# Minibinder against an Acidobacteriota glycosyltransferase 4-like N-terminal domain

The target is a glycosyltransferase subfamily 4-like N-terminal domain-containing protein from Acidobacteriota; the chain shown may be only one domain of it. The binder is a 90-residue helical minibinder.

Target sequence: MALKGRRVLFVSYNGMLDPLGQSQVIPYLRELGKRGIFFTLLSFERAAAFESDGRARCAELRDRLGADNIDWHWLRYHQKPSLPATIYDVLSGIRYAAKLVKRNKIEMVHARSHIPATIALALKKDSPSRLSLTCADC

Starting design: SEEEEMEEEFRAFAETLSDDDTRLLFEALMIMMEQKKAASKAAGGKAKAKKVKKAMKKNKKLMKKYYKSDPDEQNEILTEILMIFSKAMN

The structures are computed models, and computation, not experiment, also decides whether a substitution is said to raise, lower or preserve binding.

The site on the target is almost entirely helical. One stretch runs from P81 to R95, and a second from H114 to K125. In the starting model, helix 1 of the binder sets E9 against the target's P81, F10 against P84, and F13 against I87 and Y88. Helix 2 is the long central contact: D21 forms a salt bridge with the target's R95, L24 sits by I94 and R95, and L25 touches L91. Farther along, E27 lies against K125 but near the like-charged D126, I31 and M32 meet the stretch around T118, and Q35 hydrogen-bonds to T118. From helix 4, F85 reaches L83 and I87. This design is the first baseline.

## Helix 2, from R95 to V90

The first candidate carries D21L, near the start of helix 2. Predicted affinity is far lower, and the baseline stays. D21 pairs with the target's R95, whereas the model of the variant is too uncertain to read contacts from. A likely reason is charge: leucine cannot form a salt bridge with arginine.

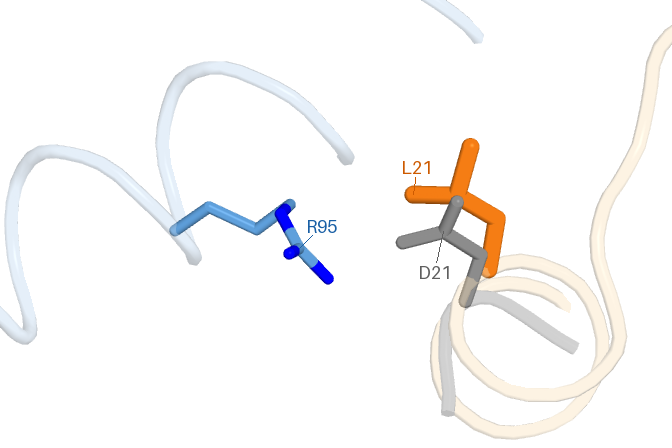
Close-up of D21L beside the target's R95, with the old side chain in gray, the new one in orange and the target in blue. These views use one predicted model apiece and draw its polar contacts as dashes; some don't hold up in repeat predictions, and the text doesn't count them.

Next comes A28V, in the middle of helix 2. Predicted affinity is higher, and the variant becomes the baseline. A28 only grazes the target's V90, I94 and T118; V28 settles against V90 and L91. L24 also gains L91, while L29 loses I87. The larger nonpolar side chain probably suits this nonpolar patch better.

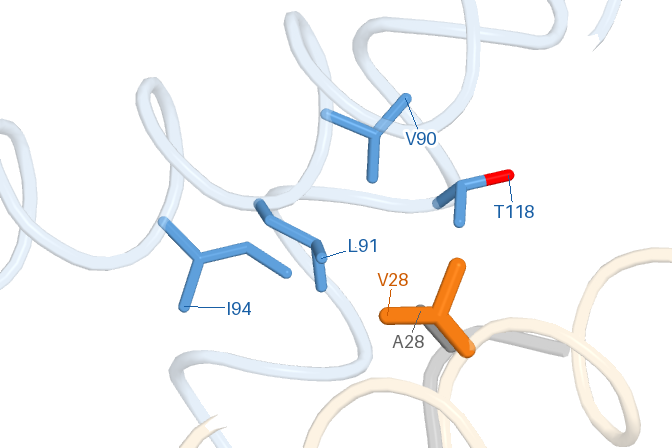
Close-up of A28V with the target's V90, L91, I94 and T118.

## Helix 1 at P84, and the far half of helix 2

F10N changes a helix 1 residue that lies against the target's L83 and P84. Predicted affinity is far higher, and N10 joins the baseline. Yet N10 merely brushes P84 and loses L83, while L29 on helix 2 regains I87. Asparagine is smaller and polar, so the direct contacts do not explain so large a gain.

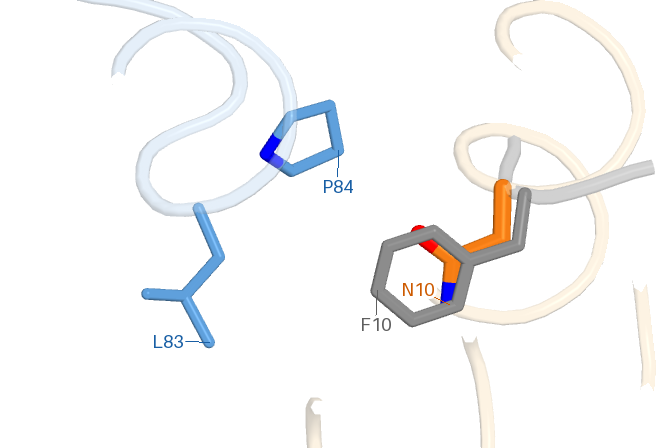
Close-up of F10N with the target's L83 and P84.

Three helix 2 substitutions come together in the next candidate: L25T, E27K and Q35M. Its predicted affinity is lower, so none is kept. T25 grazes the target's I87 and L91, much as L25 does. K27 gains a salt bridge with D126 but still lies against K125, a like charge. M35 gives up Q35's hydrogen bonds to T118 and the backbone of H114, keeps touching H114 and adds L121. On helix 4, F85 loses I87. The drop cannot be pinned on one substitution, though the lost hydrogen bonds may contribute.

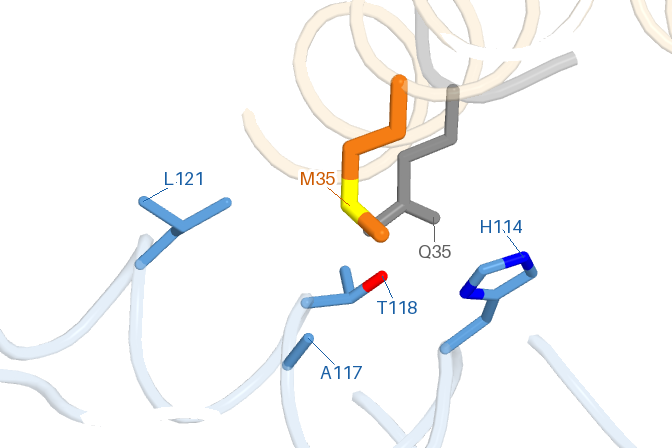
Close-up of Q35M with the target's H114, A117, T118 and L121.

## Helices 1 and 4 around I87

The next candidate combines F13Y on helix 1, L25F on helix 2 and L82Y on helix 4. Predicted affinity is far lower, and the baseline is unchanged. In that baseline, F13 lies against the target's P84, I87 and Y88, while L25 and L82 make only light contact around I87. The variant's model is too uncertain to show what replaces these contacts. All three new side chains are larger, so crowding is possible, but the shares cannot be separated.

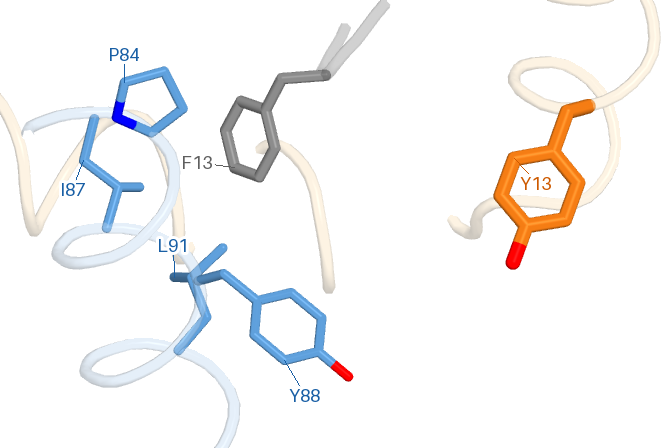
Close-up of F13Y, laid onto the earlier design's pose, with the target's P84, I87, Y88 and L91.

T16S is a substitution on helix 1. Predicted affinity is about the same, and the baseline keeps T16. Neither side chain has a lasting contact with the target, and both are small and carry a hydroxyl, which fits the flat result.

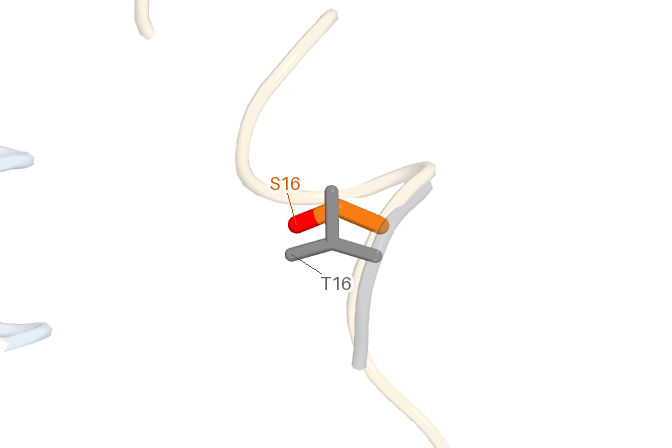
Close-up of T16S, with no target residue close enough to be drawn.

F85S replaces the helix 4 aromatic that touches the target's L83 and I87. Predicted affinity hardly moves, and F85 stays in the baseline. S85 only skims L83. Elsewhere, E9 gains a hydrogen bond to the target's S82 and contact with P84, and L25 gains I87, while V28 loses L91. These gains may offset the smaller side chain.

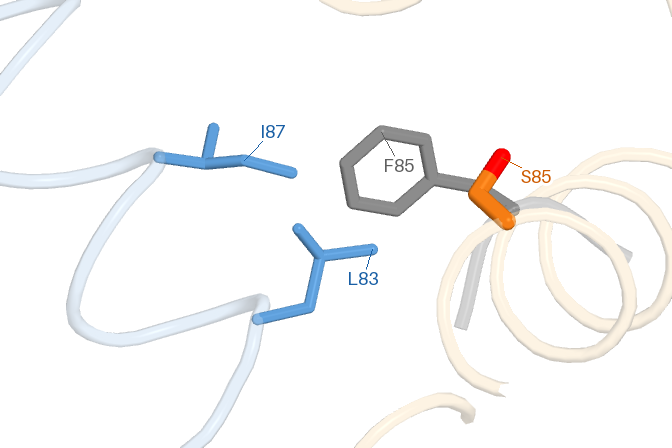
Close-up of F85S with the target's L83 and I87.

F13Y now appears alone. Predicted affinity is lower, and F13 remains. Y13 still lies against the target's P84 and I87 but loses Y88. Tyrosine is also aromatic, so the added polar hydroxyl may be what fits poorly here.

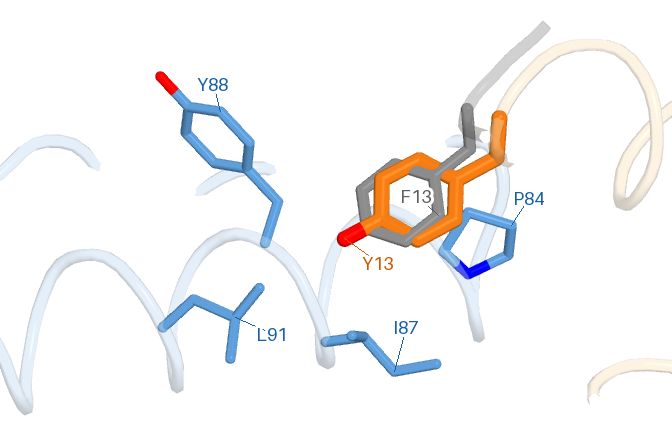
Close-up of F13Y with the target's P84, I87, Y88 and L91.

## L91, I94 and R95, with helix 1 alongside

L24V shortens a nonpolar side chain on helix 2. The model predicts lower affinity, and the baseline holds. L24 touches the target's L91 and I94; V24 keeps only L91. Valine is probably too short to cover both.

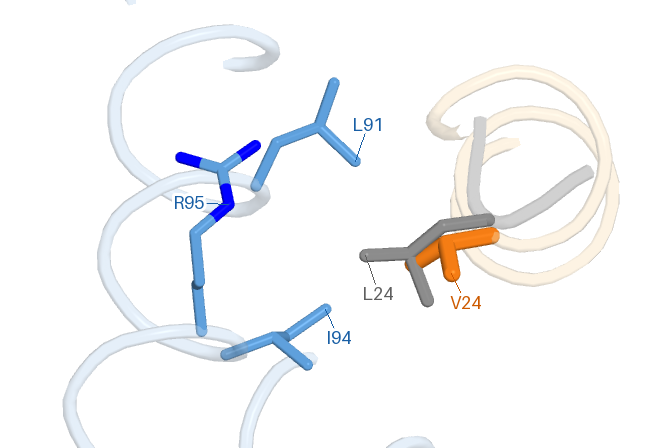
Close-up of L24V with the target's L91, I94 and R95.

N10I returns a nonpolar side chain to helix 1. Predicted affinity is essentially unchanged, and N10 is retained. I10 rests on the target's L83, where N10 only grazes P84. L25 gains I87, while L29 and F85 both lose it, so gains and losses may roughly cancel.

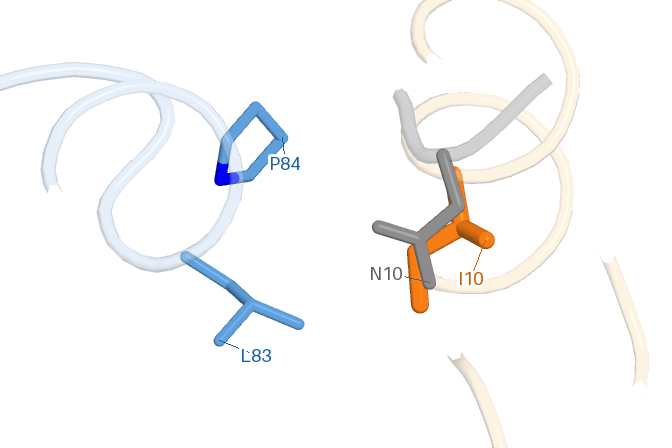
Close-up of N10I with the target's L83 and P84.

D21N, L24I and E27A arrive together on helix 2. Predicted affinity is far lower, and all three are dropped. The baseline has D21 in its salt bridge with the target's R95, L24 against L91 and I94, and E27 against K125. No reliable contacts can be read for the variant. Two acidic side chains facing basic residues are lost at once, which plausibly hurts, but the effects cannot be divided.

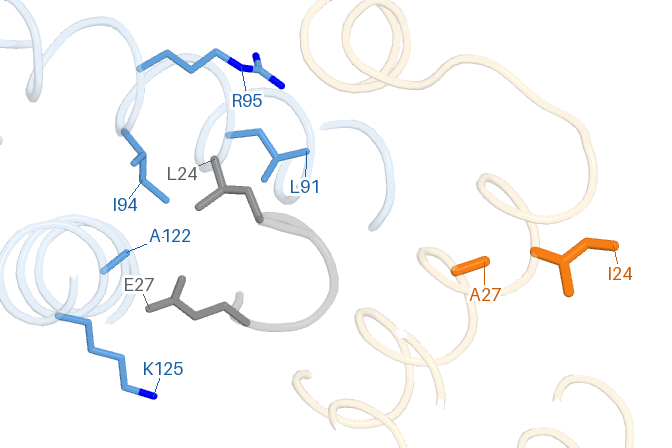
Close-up of L24I and E27A, laid onto the earlier design's pose, with the target's L91, I94, R95, A122 and K125.

## Helices 2 and 4 at L83, I87 and H114

The next candidate joins L25T and Q35M on helix 2 with F85M on helix 4. Predicted affinity is higher, and the trio enters the baseline. T25 now rests on the target's I87. M35 exchanges Q35's hydrogen bonds to T118 and the backbone of H114 for contact with H114 and A117. M85 keeps L83 but loses I87; L82 gains L83, and V28 loses L91. The added nonpolar contact may outweigh the lost hydrogen bonds, but the gain belongs to the set, since no candidate isolates its parts.

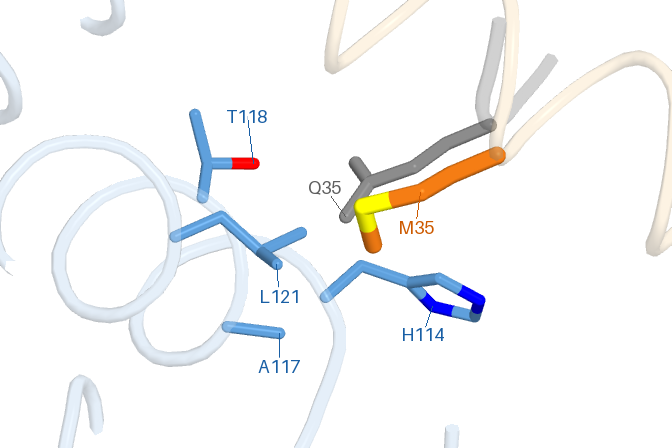
Close-up of Q35M with the target's H114, A117, T118 and L121.

F13A trims the helix 1 aromatic to a methyl group. Predicted affinity is far lower, and F13 stays. A13 still touches the target's P84 but loses I87. Alanine is probably too small to fill the space.

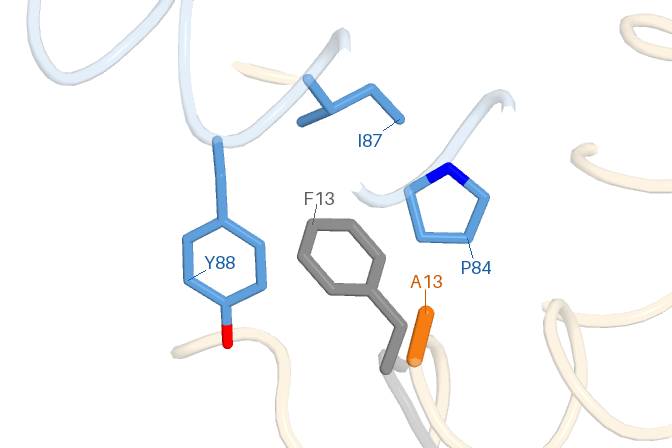
Close-up of F13A with the target's P84, I87 and Y88.

L82Q puts a polar side chain on helix 4. The predicted affinity is far lower, and the baseline keeps L82. L82 lies against the target's L83, while the variant's model gives no dependable contacts. A polar amide probably suits this nonpolar neighbor poorly.

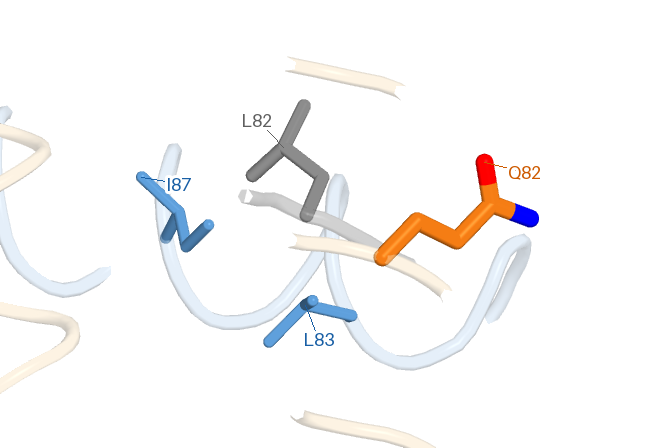
Close-up of L82Q, laid onto the earlier design's pose, with the target's L83 and I87.

## The edges of helices 1 and 2

E9L on helix 1 is combined with D20H and A39G on helix 2. Predicted affinity is far lower, and the baseline stands. L9 still lies against the target's P81, but H20 and G39 lose the light touches that D20 and A39 make on R95 and H114. Farther off, T25 loses I87, E27 loses K125 and L82 loses L83. Removing D20's negative charge near R95 may contribute, though no single substitution can be blamed.

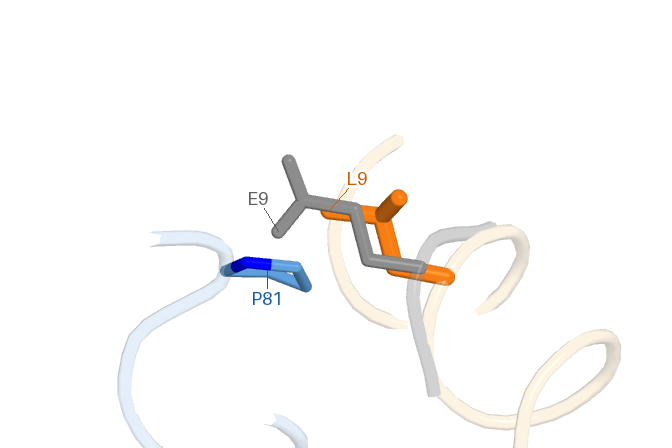
Close-up of E9L with the target's P81.

N10F restores the original helix 1 aromatic in the current baseline. Predicted affinity is about the same, and N10 is kept. F10 regains contact with the target's L83 and P84, where N10 only grazes P84. The extra contact brings no clear predicted benefit, and the models do not show why.

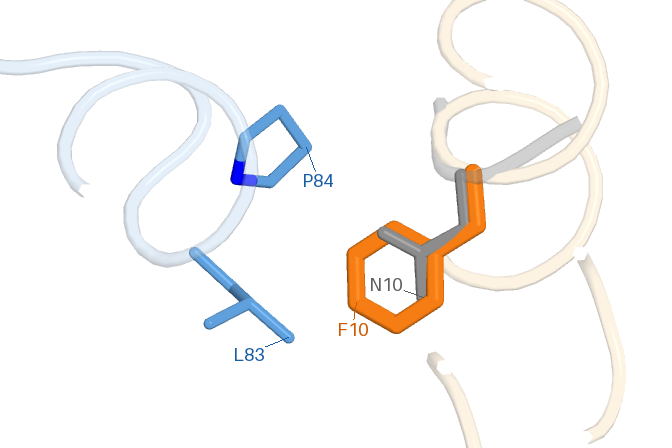
Close-up of N10F with the target's L83 and P84.

## Helix 2 at K125, with helices 1 and 4

E27L swaps an acid for a nonpolar residue on helix 2. Predicted affinity is far lower, and E27 remains. E27 lies against the target's K125; the variant's contacts cannot be read reliably. Losing a negative charge beside a lysine is a likely cause.

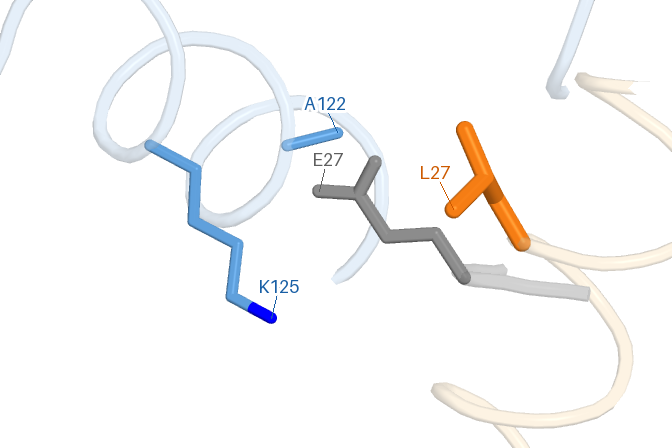
Close-up of E27L, laid onto the earlier design's pose, with the target's A122 and K125.

E27I and I31F on helix 2 come with L82K on helix 4. Again the predicted affinity is far lower, and nothing is carried forward. In the baseline, E27 meets the target's K125, I31 meets T118, L121 and A122, and L82 meets L83. The variant's model is too uncertain to show their replacements. Loss of the acid at 27 may matter here too, but the three effects are entangled.

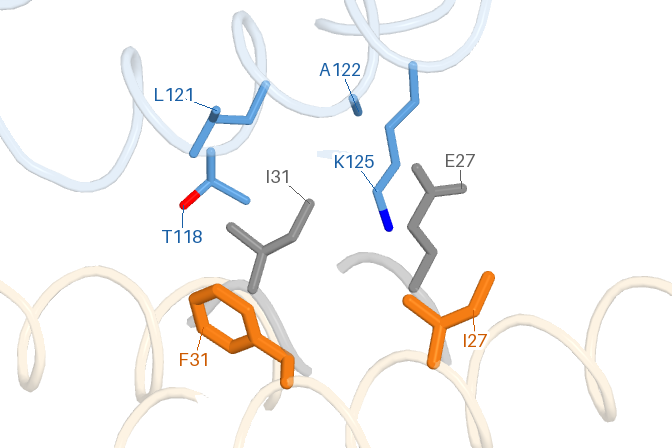
Close-up of E27I and I31F, laid onto the earlier design's pose, with the target's T118, L121, A122 and K125.

E9R, E27K and L82M span all three contacting helices. Predicted affinity is lower, and the baseline is unchanged. R9 loses the target's P81 and just grazes P84. K27 trades contact with K125 for a salt bridge with D126, while M82 still touches L83. Placing a positive charge near K125 may cost more than the new salt bridge returns, but the candidate does not isolate it.

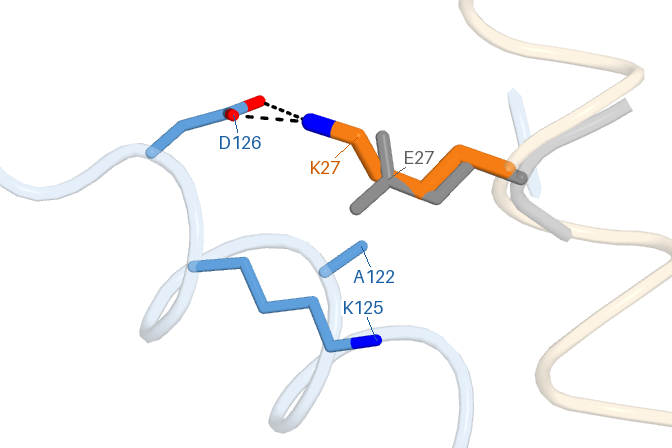
Close-up of E27K with the target's A122, K125 and D126.

## The best design

The last baseline is the best design overall, with predicted affinity far higher than that of the start. It carries F10N, L25T, A28V, Q35M and F85M.

Final design: SEEEEMEEENRAFAETLSDDDTRLTFEVLMIMMEMKKAASKAAGGKAKAKKVKKAMKKNKKLMKKYYKSDPDEQNEILTEILMIMSKAMN

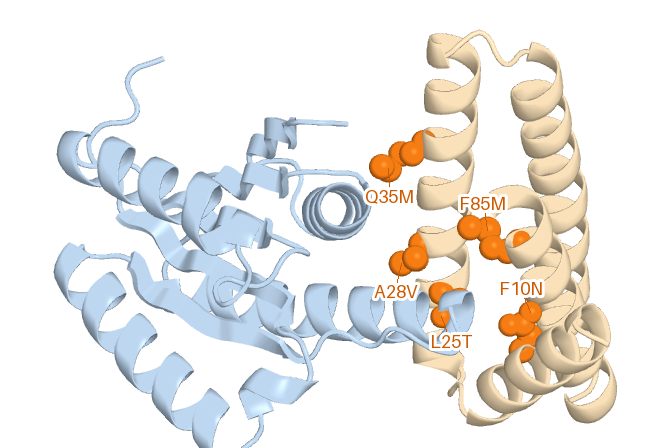
The whole final complex, with the target in pale blue, the binder in pale orange and the side chains that differ from the start as orange spheres.

## What this target wants from a binder

The predictions favor a long central helix with acids at its charged contacts and nonpolar side chains between them. D21 should stay acidic to face the target's R95: leucine alone is far worse, and asparagine appears only in a poor combination. E27 should also stay acidic beside K125. Leucine alone is far worse there, and alanine, isoleucine and lysine appear only in candidates that lose predicted affinity.

Between and beyond these acids, leucine at 24 is favored over the shorter valine, and valine at 28 over alanine. I31 and M32 supply nonpolar contact around T118, though neither is tested alone.

On helix 1, position 13 favors phenylalanine: tyrosine is worse and alanine far worse. Position 10 is less clear. Asparagine brings a large predicted gain early on, yet isoleucine and phenylalanine later match it, so the lesson is tolerance rather than a need for polarity.

On helix 4, leucine at 82 is favored, and glutamine there is best avoided. Position 85 tolerates serine in place of phenylalanine; its methionine is supported only together with T25 and M35. That set is worth keeping whole until its members are tested separately.